The target is a Ribonuclease H protein from Sesamum.

Target sequence: MKVKWNKPDRGRIKINTDGASKGNPGPSGAGGIARDEKGVAIFAFYEFIGEATNMYAEIFGLFKALQVCQNENIDLIWIKVDAVNLIRLIKEPSKGHRSLQHMLSHINLFLKIVEFKITHIYREGNKTADHLANFACSTKSSKVYREDELHGHITGILKCDSLGIPYIRTK

Starting nanobody, numbered sequentially along the chain: EVQLVESGGGLVQPGGSLRLSCAASGGTSGNAITGWFRQAPGKEREFVAAILWRNGRTAYADSVKGRFTISADNSKNTAYLQMNSLKPEDTAVYYCAKLQNLAHEDWGQGTLVTVSS

The two are predicted to dock like this:
């Protein structure tokens, strides 16, 4: 099935996240981007995790995105990920490995209290998050970009992401 | 650092009520979440209720919906858990927790609630 990237509902912030690992376990990174209803980026991030499994990296990506949401007072959200097992673990956290439980418990507490949707997308619709995760992994670096920092570096990273994702606009 | 102090626990008959308080030292950020959790002897800690300070949104465990009410008073930096229609299975040590930045959590020392005839 082909899935296009869709803009968030009015007032709802659409959040795409991904994790990358070079081996399972191996050097890992996470990335994410949040956009408003007009497709304008609100924040983006990449983070080098060190040695981790692919599932750990996927969960970490979501965890980091929601941490930024809490800090930025974002409580109306639509989470889009390309890992079906992550969605299952969010809905049934007791089925996750014990090493993941700290992040899962904090994610689930936040999601109980905010208004959220969570859906699967194919990797083709998640390329920005995938690119950011791999960038973190390859460069062993971490950064969070907010509204006033979103241009330049992020635009350069996203130029390789040429597959129909809306432009990140400068404010 | 924030210190959290719970109070209001005690012994109560089934069907009775108690109100727990969780007072925070220092300010509470508008984006903070305060939650109540409980742990019965020999069991894992479980979620009870939570409130988002910024807008007062709440969440409850299914086992307490309709019986427990969480609230917050910004002027006193205090969250409350009103517990009505108490049952023996509500017997536990109740902990409040404050979650900031999703990863940073502070916990109180707990207050014992015993519901028995």
């Amino acid at each position: 099935m082909k899935v296009k990237w869709n803009k968030p509902d009015r007032g709802r912030i659409k959040i795409n996240t991904d994790g990358a690992s070079k081996g399972n376990p191996g050097p890992s990174g996470a990335g994410g981007i949040a956009r408003d209803e007009k497709g304008v980026a609100i924040f983006a991030f990449y983070e080098f995790i060190g040695e981790a499994t692919n599932m750990y990296a996927e969960i970490f990506g979501l965890f980091k995105a929601l941490q930024v949401c809490q800090n930025e007072n974002i409580d109306l959200i639509w989470i889009k990920v390309d890992a079906v097992n992550l969605i299952r673990l969010i809905k049934e956290p007791s089925k996750g490995h014990r090493s993941l439980q700290h992040m899962l418990s904090h994610i689930n507490l936040f999601l109980k209290i905010v208004e959220f949707k969570i859906t699967h997308i194919y990797r083709e619709g998640n390329k920005t998050a995938d690119h950011l995760a791999n960038f973190a992994c390859s460069t062993k670096s971490s950064k969070v970009y907010r509204e006033d920092e979103l241009h330049g570096h992020i635009t350069g990273i996203l130029k390789c992401d040429s597959l129909g994702i809306p432009y990140i606009r400068t404010k | 650092e924030v210190q959290l102090v719970e109070s209001g626990g005690g012994l109560v008959q089934p069907g009775g009520s108690l109100r727990l308080s969780c007072a925070a030292s220092g300010g509470t950020s508008g984006n903070a979440i305060t939650g109540w959790f409980r742990q019965a002897p020999g069991k894992e800690r479980e979620f009870v209720a939570a409130i988002l300070w910024r807008n007062g949104r709440t969440a409850y465990a299914d086992s307490v919906k309709g019986r427990f009410t969480i609230s917050a008073d910004n002027s006193k930096n205090t969250a409350y858990l009103q517990m009505n229609s108490l049952k023996p299975e509500d017997t536990a040590v109740y902990y409040c927790a404050k979650l900031q930045n999703l990863a940073h959590e502070d916990w109180g020392q707990g207050t014992l609630v015993t519901v028995s005839s």

Every structure and binding verdict here is a prediction from modeling, not a measurement.

## Design 1

The binder takes glycine in place of Arg54, lysine in place of Arg57, leucine in place of Ala59 and isoleucine in place of Leu102. Its predicted interaction with the target suffers.

In CDR3, Leu102 lies against target Phe63, Leu66, Gln67, His106 and Phe110, whereas isoleucine keeps only Phe63. In CDR2, Lys57 takes over Arg54's salt bridge to target Asp75, and Leu59 adds contact with target Ile113. The losses seem to outweigh these gains, and the starting design remains the incumbent.

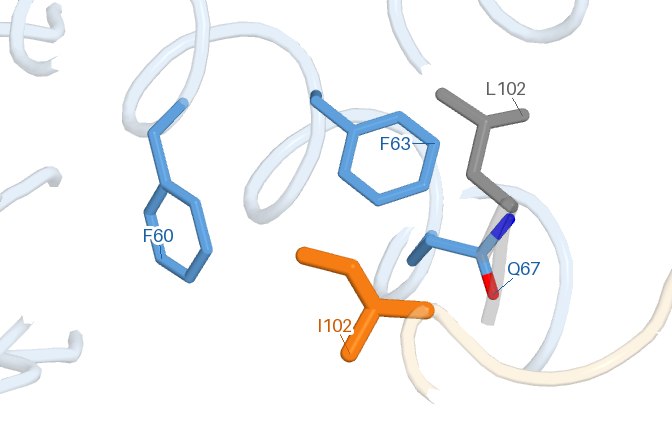
Isoleucine (orange) in place of Leu102 (gray) near target Phe60, Phe63 and Gln67 (blue), with the old binder overlaid on the new pose. Throughout, dashed lines are the polar contacts of just the one model drawn; the text counts only contacts that most of the models share.

## Design 2

This variant has alanine in place of Ile51, isoleucine in place of Leu52, methionine in place of Leu99 and valine in place of Leu102. It should bind far less tightly than the incumbent.

The binder's leucines normally cover target Ile113 from CDR2 and target His106, Leu109 and Phe110 from CDR3. Their replacements are all hydrophobic, which hints that shape matters, but the variant cannot be placed reliably enough to tell.

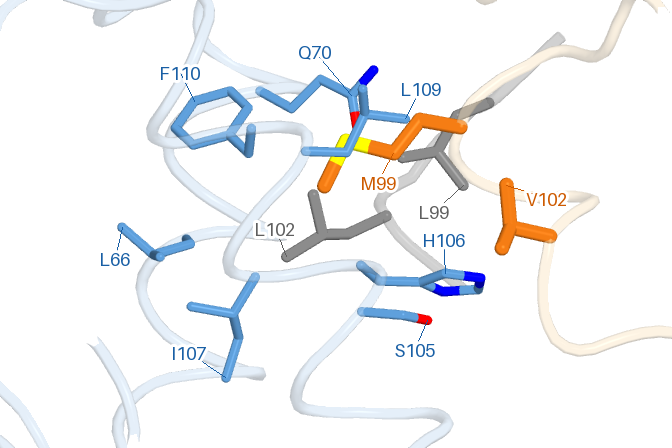
Valine in place of Leu102 and methionine in place of Leu99, overlaid on the earlier pose near target His106, Leu109 and Phe110.

## Design 3

If the binder receives histidine in place of Asn31, tyrosine in place of Leu99, serine in place of Leu102 and isoleucine in place of Glu105, it is predicted to bind more strongly.

In CDR1, His31 rests on target Asn71 and hydrogen-bonds to its backbone. In CDR3, Tyr99 preserves leucine's contacts and adds a hydrogen bond to target Ser105, plausibly because a ring with a hydroxyl suits this partly polar surface. Binder Ile105 meets target His102 instead of His106, while Ser102 gives up leucine's broad packing. No mutation can be credited alone, and all four enter the new incumbent.

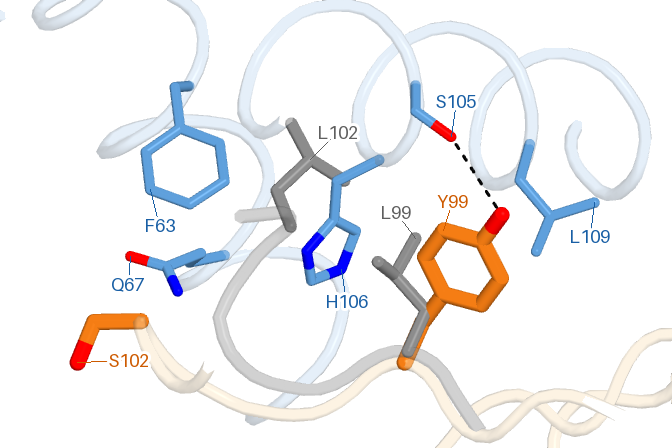
Serine in place of Leu102 and tyrosine in place of Leu99 near target Phe63, Ser105 and His106, with the old binder overlaid on the new pose.

## Design 4

In terms of predicted binding, isoleucine in place of Thr58 is neither a clear gain nor a clear loss.

Neither side chain at this CDR2 position makes lasting contact, so the extra hydrophobic surface probably has nothing to cover. A backbone hydrogen bond appears between binder Gln100 and target Gln67, but the incumbent stays.

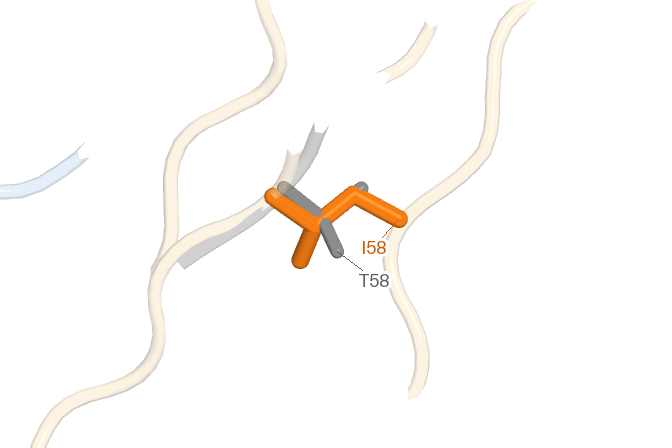
Isoleucine in place of Thr58, with no target residue close enough to draw.

## Design 5

When introduced together, valine in place of Arg54, leucine in place of Tyr99, tryptophan in place of Asn101 and glycine in place of Ser102 severely impair predicted binding.

Binder Trp101 spreads across target Phe63, Leu66, Phe110 and their neighbors. However, the hydrogen bonds from Arg54 and Asn101 to target Asn71 disappear, as do those from Tyr99 to target Gln70 and Ser105. The added packing apparently cannot replace this polar network, and the mutations are dropped.

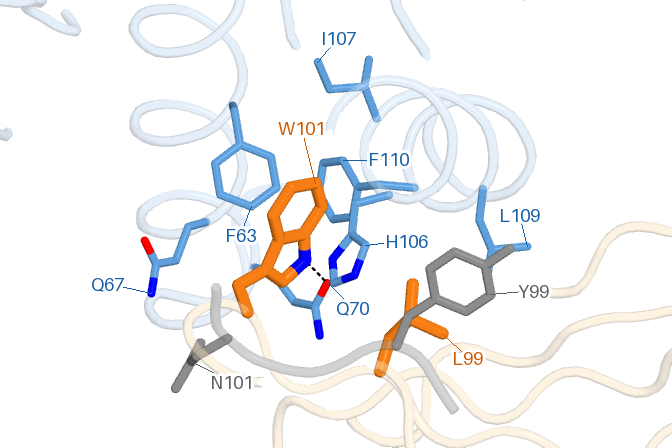
Tryptophan in place of Asn101 and leucine in place of Tyr99 near target Phe63, Gln70 and His106.

## Design 6

With arginine in place of His31 and isoleucine in place of Leu52, the modeled interaction suffers badly.

In the incumbent, His31 hydrogen-bonds to target Gln70 and Asn71, and Leu52 leans on target Ile113. A long, charged arginine or a beta-branched isoleucine could disturb these contacts, but without a dependable pose the cause stays open.

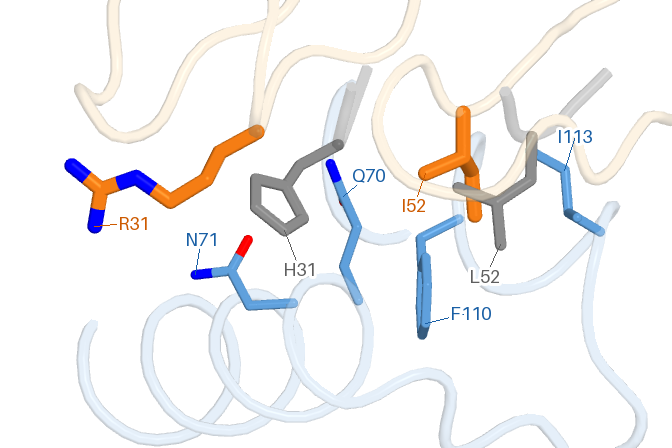
Arginine in place of His31 and isoleucine in place of Leu52 near target Gln70, Asn71 and Ile113.

## Design 7

The variant with arginine in place of Ser102 should bind much less tightly than the incumbent.

Serine at this CDR3 position only grazes target Phe63 and Gln67. Arginine does the same and also brushes target His106. The mutation alone is responsible, yet the contacts do not explain so large a loss. Serine stays.

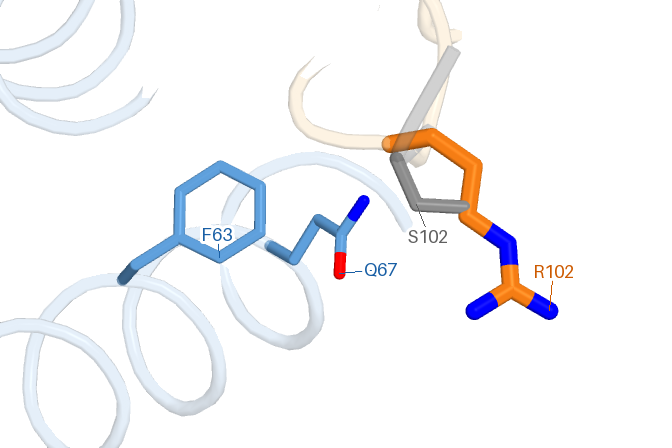
Arginine in place of Ser102 near target Phe63 and Gln67.

## Design 8

If the binder carries tryptophan in place of Leu52, it is expected to bind more strongly.

Leucine at this CDR2 position reaches only target Ile113. Tryptophan keeps that contact and extends to target Gln70, Asn73, Asp75, Phe110 and Val114. Its broad indole ring likely suits this hydrophobic patch with a polar rim, even though binder Ala50 loses its packing against target Leu109 and Ile113. Trp52 joins the incumbent.

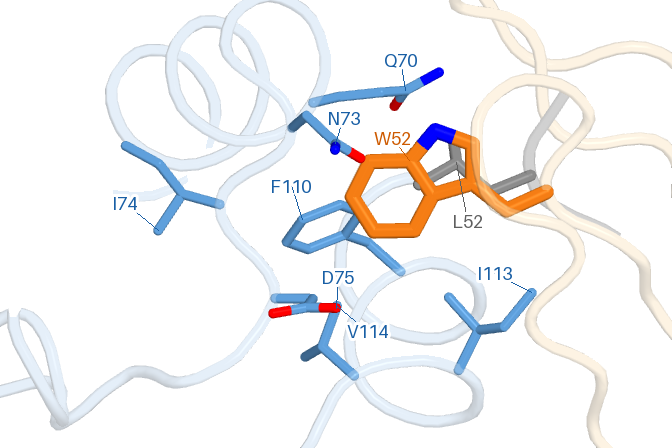
Tryptophan in place of Leu52 near target Asn73, Phe110, Ile113 and Val114.

## Design 9

For predicted binding, serine in place of Arg54 with glycine in place of Ala103 is an improvement over the incumbent.

In CDR2, Ser54 hydrogen-bonds to target Asn73, where arginine had packed, and binder Asn55 loses its own bond to that residue. In CDR3, Gly103 gives up alanine's contact with target Phe63, and its backbone hydrogen bond moves from target His106 to His102. Binder His31 and Asn101 also gain contacts with target Gln70. The smaller residues may let the loops settle better, though their effects cannot be separated. Both are carried forward.

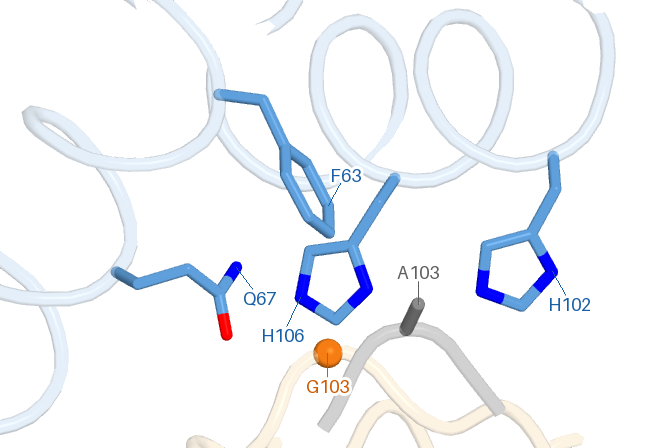
Glycine in place of Ala103 near target Phe63, His102 and His106.

## Design 10

When introduced into CDR3, proline in place of Ser102, histidine in place of Gly103, arginine in place of His104 and arginine in place of Ile105 sharply impair modeled binding.

Pro102 and His103 gain contact with target Phe63, but neither arginine finds a firm partner. The loop loses its hold on target His102, and binder Asn101 lets go of target Gln70 and Asn71. This looks like a poor exchange, and the incumbent stands.

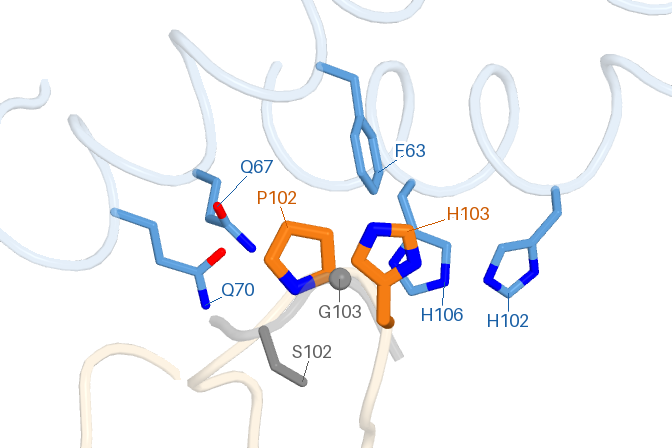
Histidine in place of Gly103 and proline in place of Ser102 near target Phe63, His102 and His106.

## Design 11

With tyrosine in place of Ser102, the predicted interaction is essentially unaffected.

Both residues merely skim target Gln67. The aromatic ring finds no new packing from this part of CDR3, which probably explains why it adds nothing. The incumbent keeps serine.

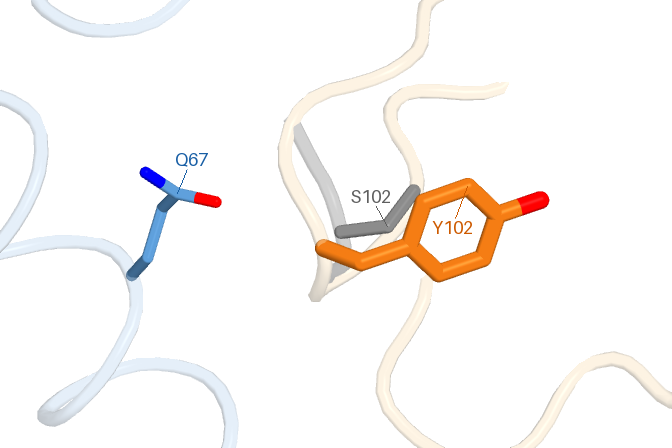
Tyrosine in place of Ser102 near target Gln67.

## Design 12

This variant has leucine in place of Trp52, isoleucine in place of Thr58, valine in place of Ala59 and tyrosine in place of Ile105. It should bind far less tightly than the incumbent.

No trustworthy pose emerges. Undoing the tryptophan of design 8 probably contributes, but the larger residues could also disturb Ala59's fit against target Lys112 and Ile113, or Ile105's against target His102.

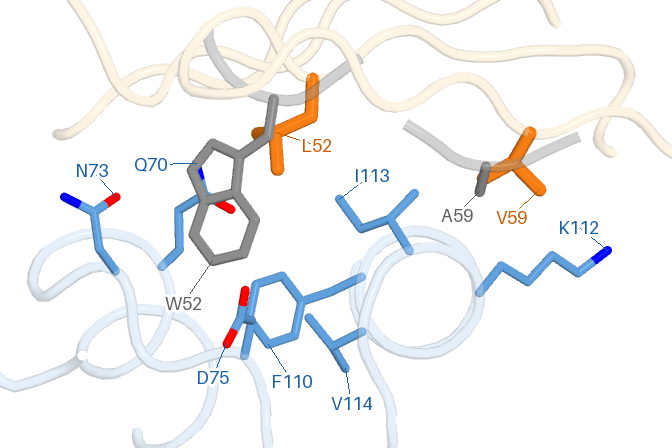
Leucine in place of Trp52 and valine in place of Ala59 near target Phe110, Lys112 and Ile113.

## Design 13

If the binder takes glycine in place of Trp52 and leucine in place of Ile105, it is predicted to bind much less strongly.

Glycine has no side chain, and tryptophan's wide footprint shrinks to a faint contact with target Ile113. In CDR3, Leu105 fails to keep isoleucine's packing against target His102, and Gly103 loses its hydrogen bond there. Both sites plausibly contribute, and neither mutation is kept.

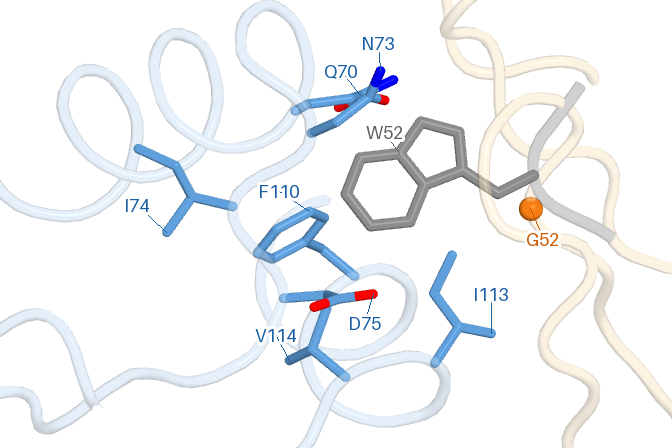
Glycine in place of Trp52 near target Asn73, Phe110 and Ile113.

## Design 14

The mutations are valine in place of Ala32, threonine in place of Ile33, alanine in place of Ser54 and serine in place of Tyr99. In modeled binding, they are a large step backward from the incumbent.

In CDR1, Ile33 packs against target Gln70, Leu109, Phe110 and Ile113, a surface the smaller, polar threonine hardly reaches. Ser99 bonds to target Gln70 but loses tyrosine's other contacts, and Ala54 lacks the hydroxyl for target Asn73. Binder His31 also loses its hydrogen bonds. New contacts, including Val32 against target Gln70, evidently do not compensate.

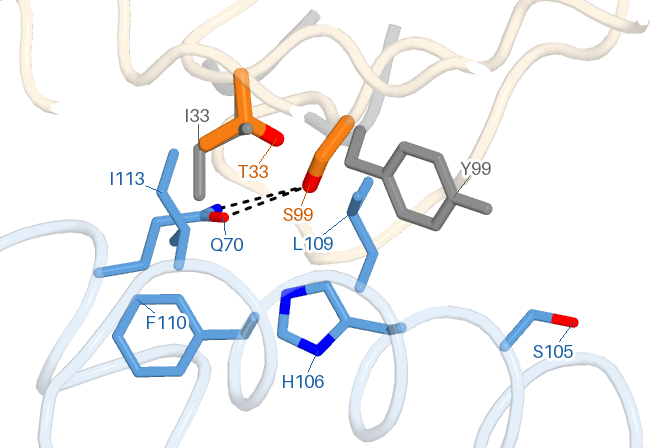
Serine in place of Tyr99 and threonine in place of Ile33 near target Gln70, Leu109 and Phe110.

## Design 15

When introduced into CDR3, serine in place of Gln100 and glutamine in place of His104 have no appreciable effect on predicted binding.

Ser100 gains a backbone hydrogen bond to target His106, while Gln104, like histidine, only brushes target His102 and His106. Both side chains appear peripheral, and the incumbent is unchanged.

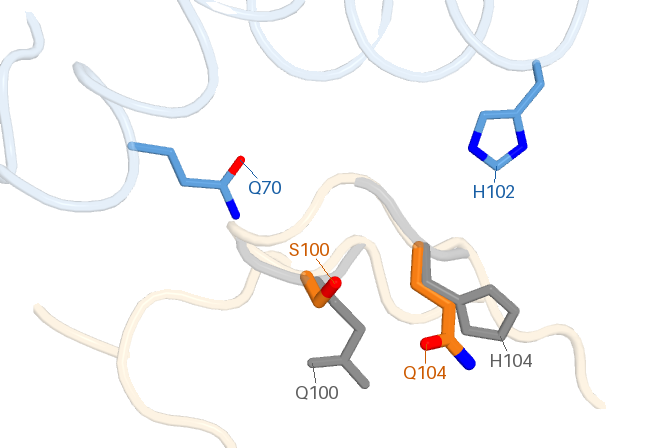
Serine in place of Gln100 and glutamine in place of His104 near target Gln70 and His102.

## Design 16

With isoleucine in place of Ala50, valine in place of Thr58, leucine in place of Ala59 and lysine in place of Tyr99, the computed interaction suffers greatly.

The variant has no reliable pose, so explanations are tentative. Lysine would put a charge where the tyrosine ring meets target His106 and Leu109, and the bulkier CDR2 residues might crowd target Ile113. None is retained.

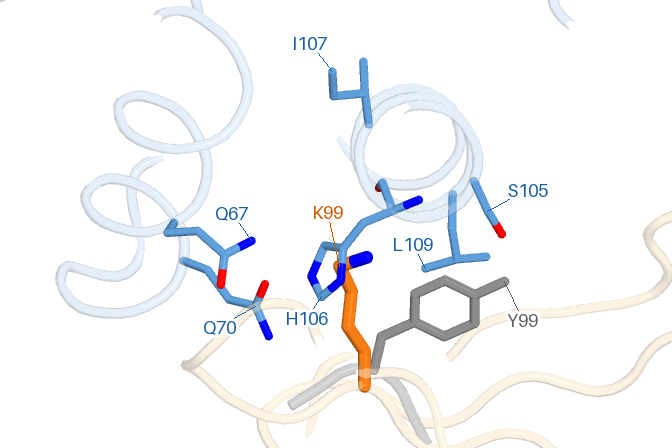
Lysine in place of Tyr99, overlaid on the earlier pose near target Ser105, His106 and Leu109.

## Design 17

The variant with phenylalanine in place of both Ile33 and Asn101 should bind far less tightly than the incumbent.

Phe33 keeps most of isoleucine's partners but loses target Leu109. Phe101 still touches target Asn71, but its ring cannot replace asparagine's hydrogen bond. As in design 14, binder His31 loses its bonds to target Gln70 and Asn71, suggesting that these mutations unsettle the neighboring polar contacts.

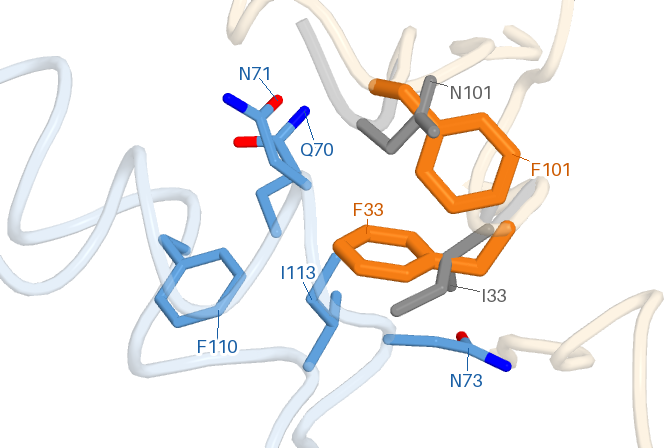
Phenylalanine in place of Asn101 and Ile33 near target Gln70, Asn71 and Phe110, with the old binder overlaid on the new pose.

## Design 18

If the binder receives arginine in place of Ile33, asparagine in place of Arg57, serine in place of Tyr99 and proline in place of Ile105, it is expected to bind much less strongly.

The complex cannot be modeled with confidence. Arg33 would bring charge to hydrophobic target Leu109, Phe110 and Ile113, and neutral Asn57 cannot keep the salt bridge to target Asp75. Either could matter, as could lost CDR3 packing. The incumbent stays.

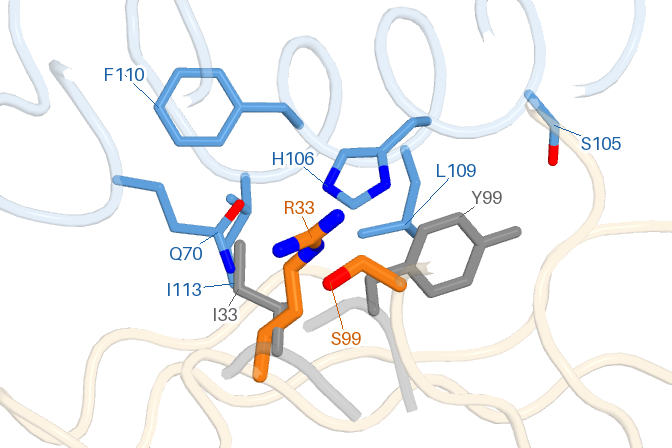
Arginine in place of Ile33 and serine in place of Tyr99, overlaid on the earlier pose near target Gln70, Leu109 and Ile113.

## What the predictions favor

The best overall is design 9, predicted to bind far better than the start. It carries His31, Tyr99, Ser102 and Ile105 from design 3, Trp52 from design 8, and its own Ser54 and Gly103.

Final sequence: EVQLVESGGGLVQPGGSLRLSCAASGGTSGHAITGWFRQAPGKEREFVAAIWWSNGRTAYADSVKGRFTISADNSKNTAYLQMNSLKPEDTAVYYCAKYQNSGHIDWGQGTLVTVSS

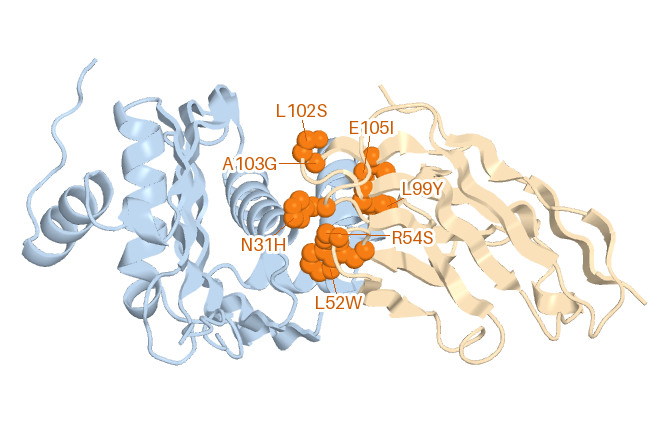
The whole final complex, with the target pale blue, the binder pale orange and side chains that differ from the start as orange spheres.

The predictions favor hydrophobic cover for target Leu109, Phe110 and Ile113. The binder supplies it with aliphatic Ile33 and aromatic Trp52 and Tyr99, flanked by framework Phe47 and small Ala59. Trp52 is the only gain traced to a single mutation.

Around this core, they favor polar partners: binder His31 and Asn101 for target Gln70 and Asn71, Ser54 for target Asn73, and positively charged Arg57 for target Asp75. Binder Gly103 and Ile105 hold target His102 through a backbone hydrogen bond and aliphatic packing.

Binder positions 58, 100 and 104 tolerate some change without benefit, and position 102 accepts serine or tyrosine but disfavors arginine. The predictions also argue against shrinking Trp52, putting small polar or charged residues at 33 and 99, or trading Asn101's hydrogen bond for aromatic bulk, although these warnings come mostly from combined mutations.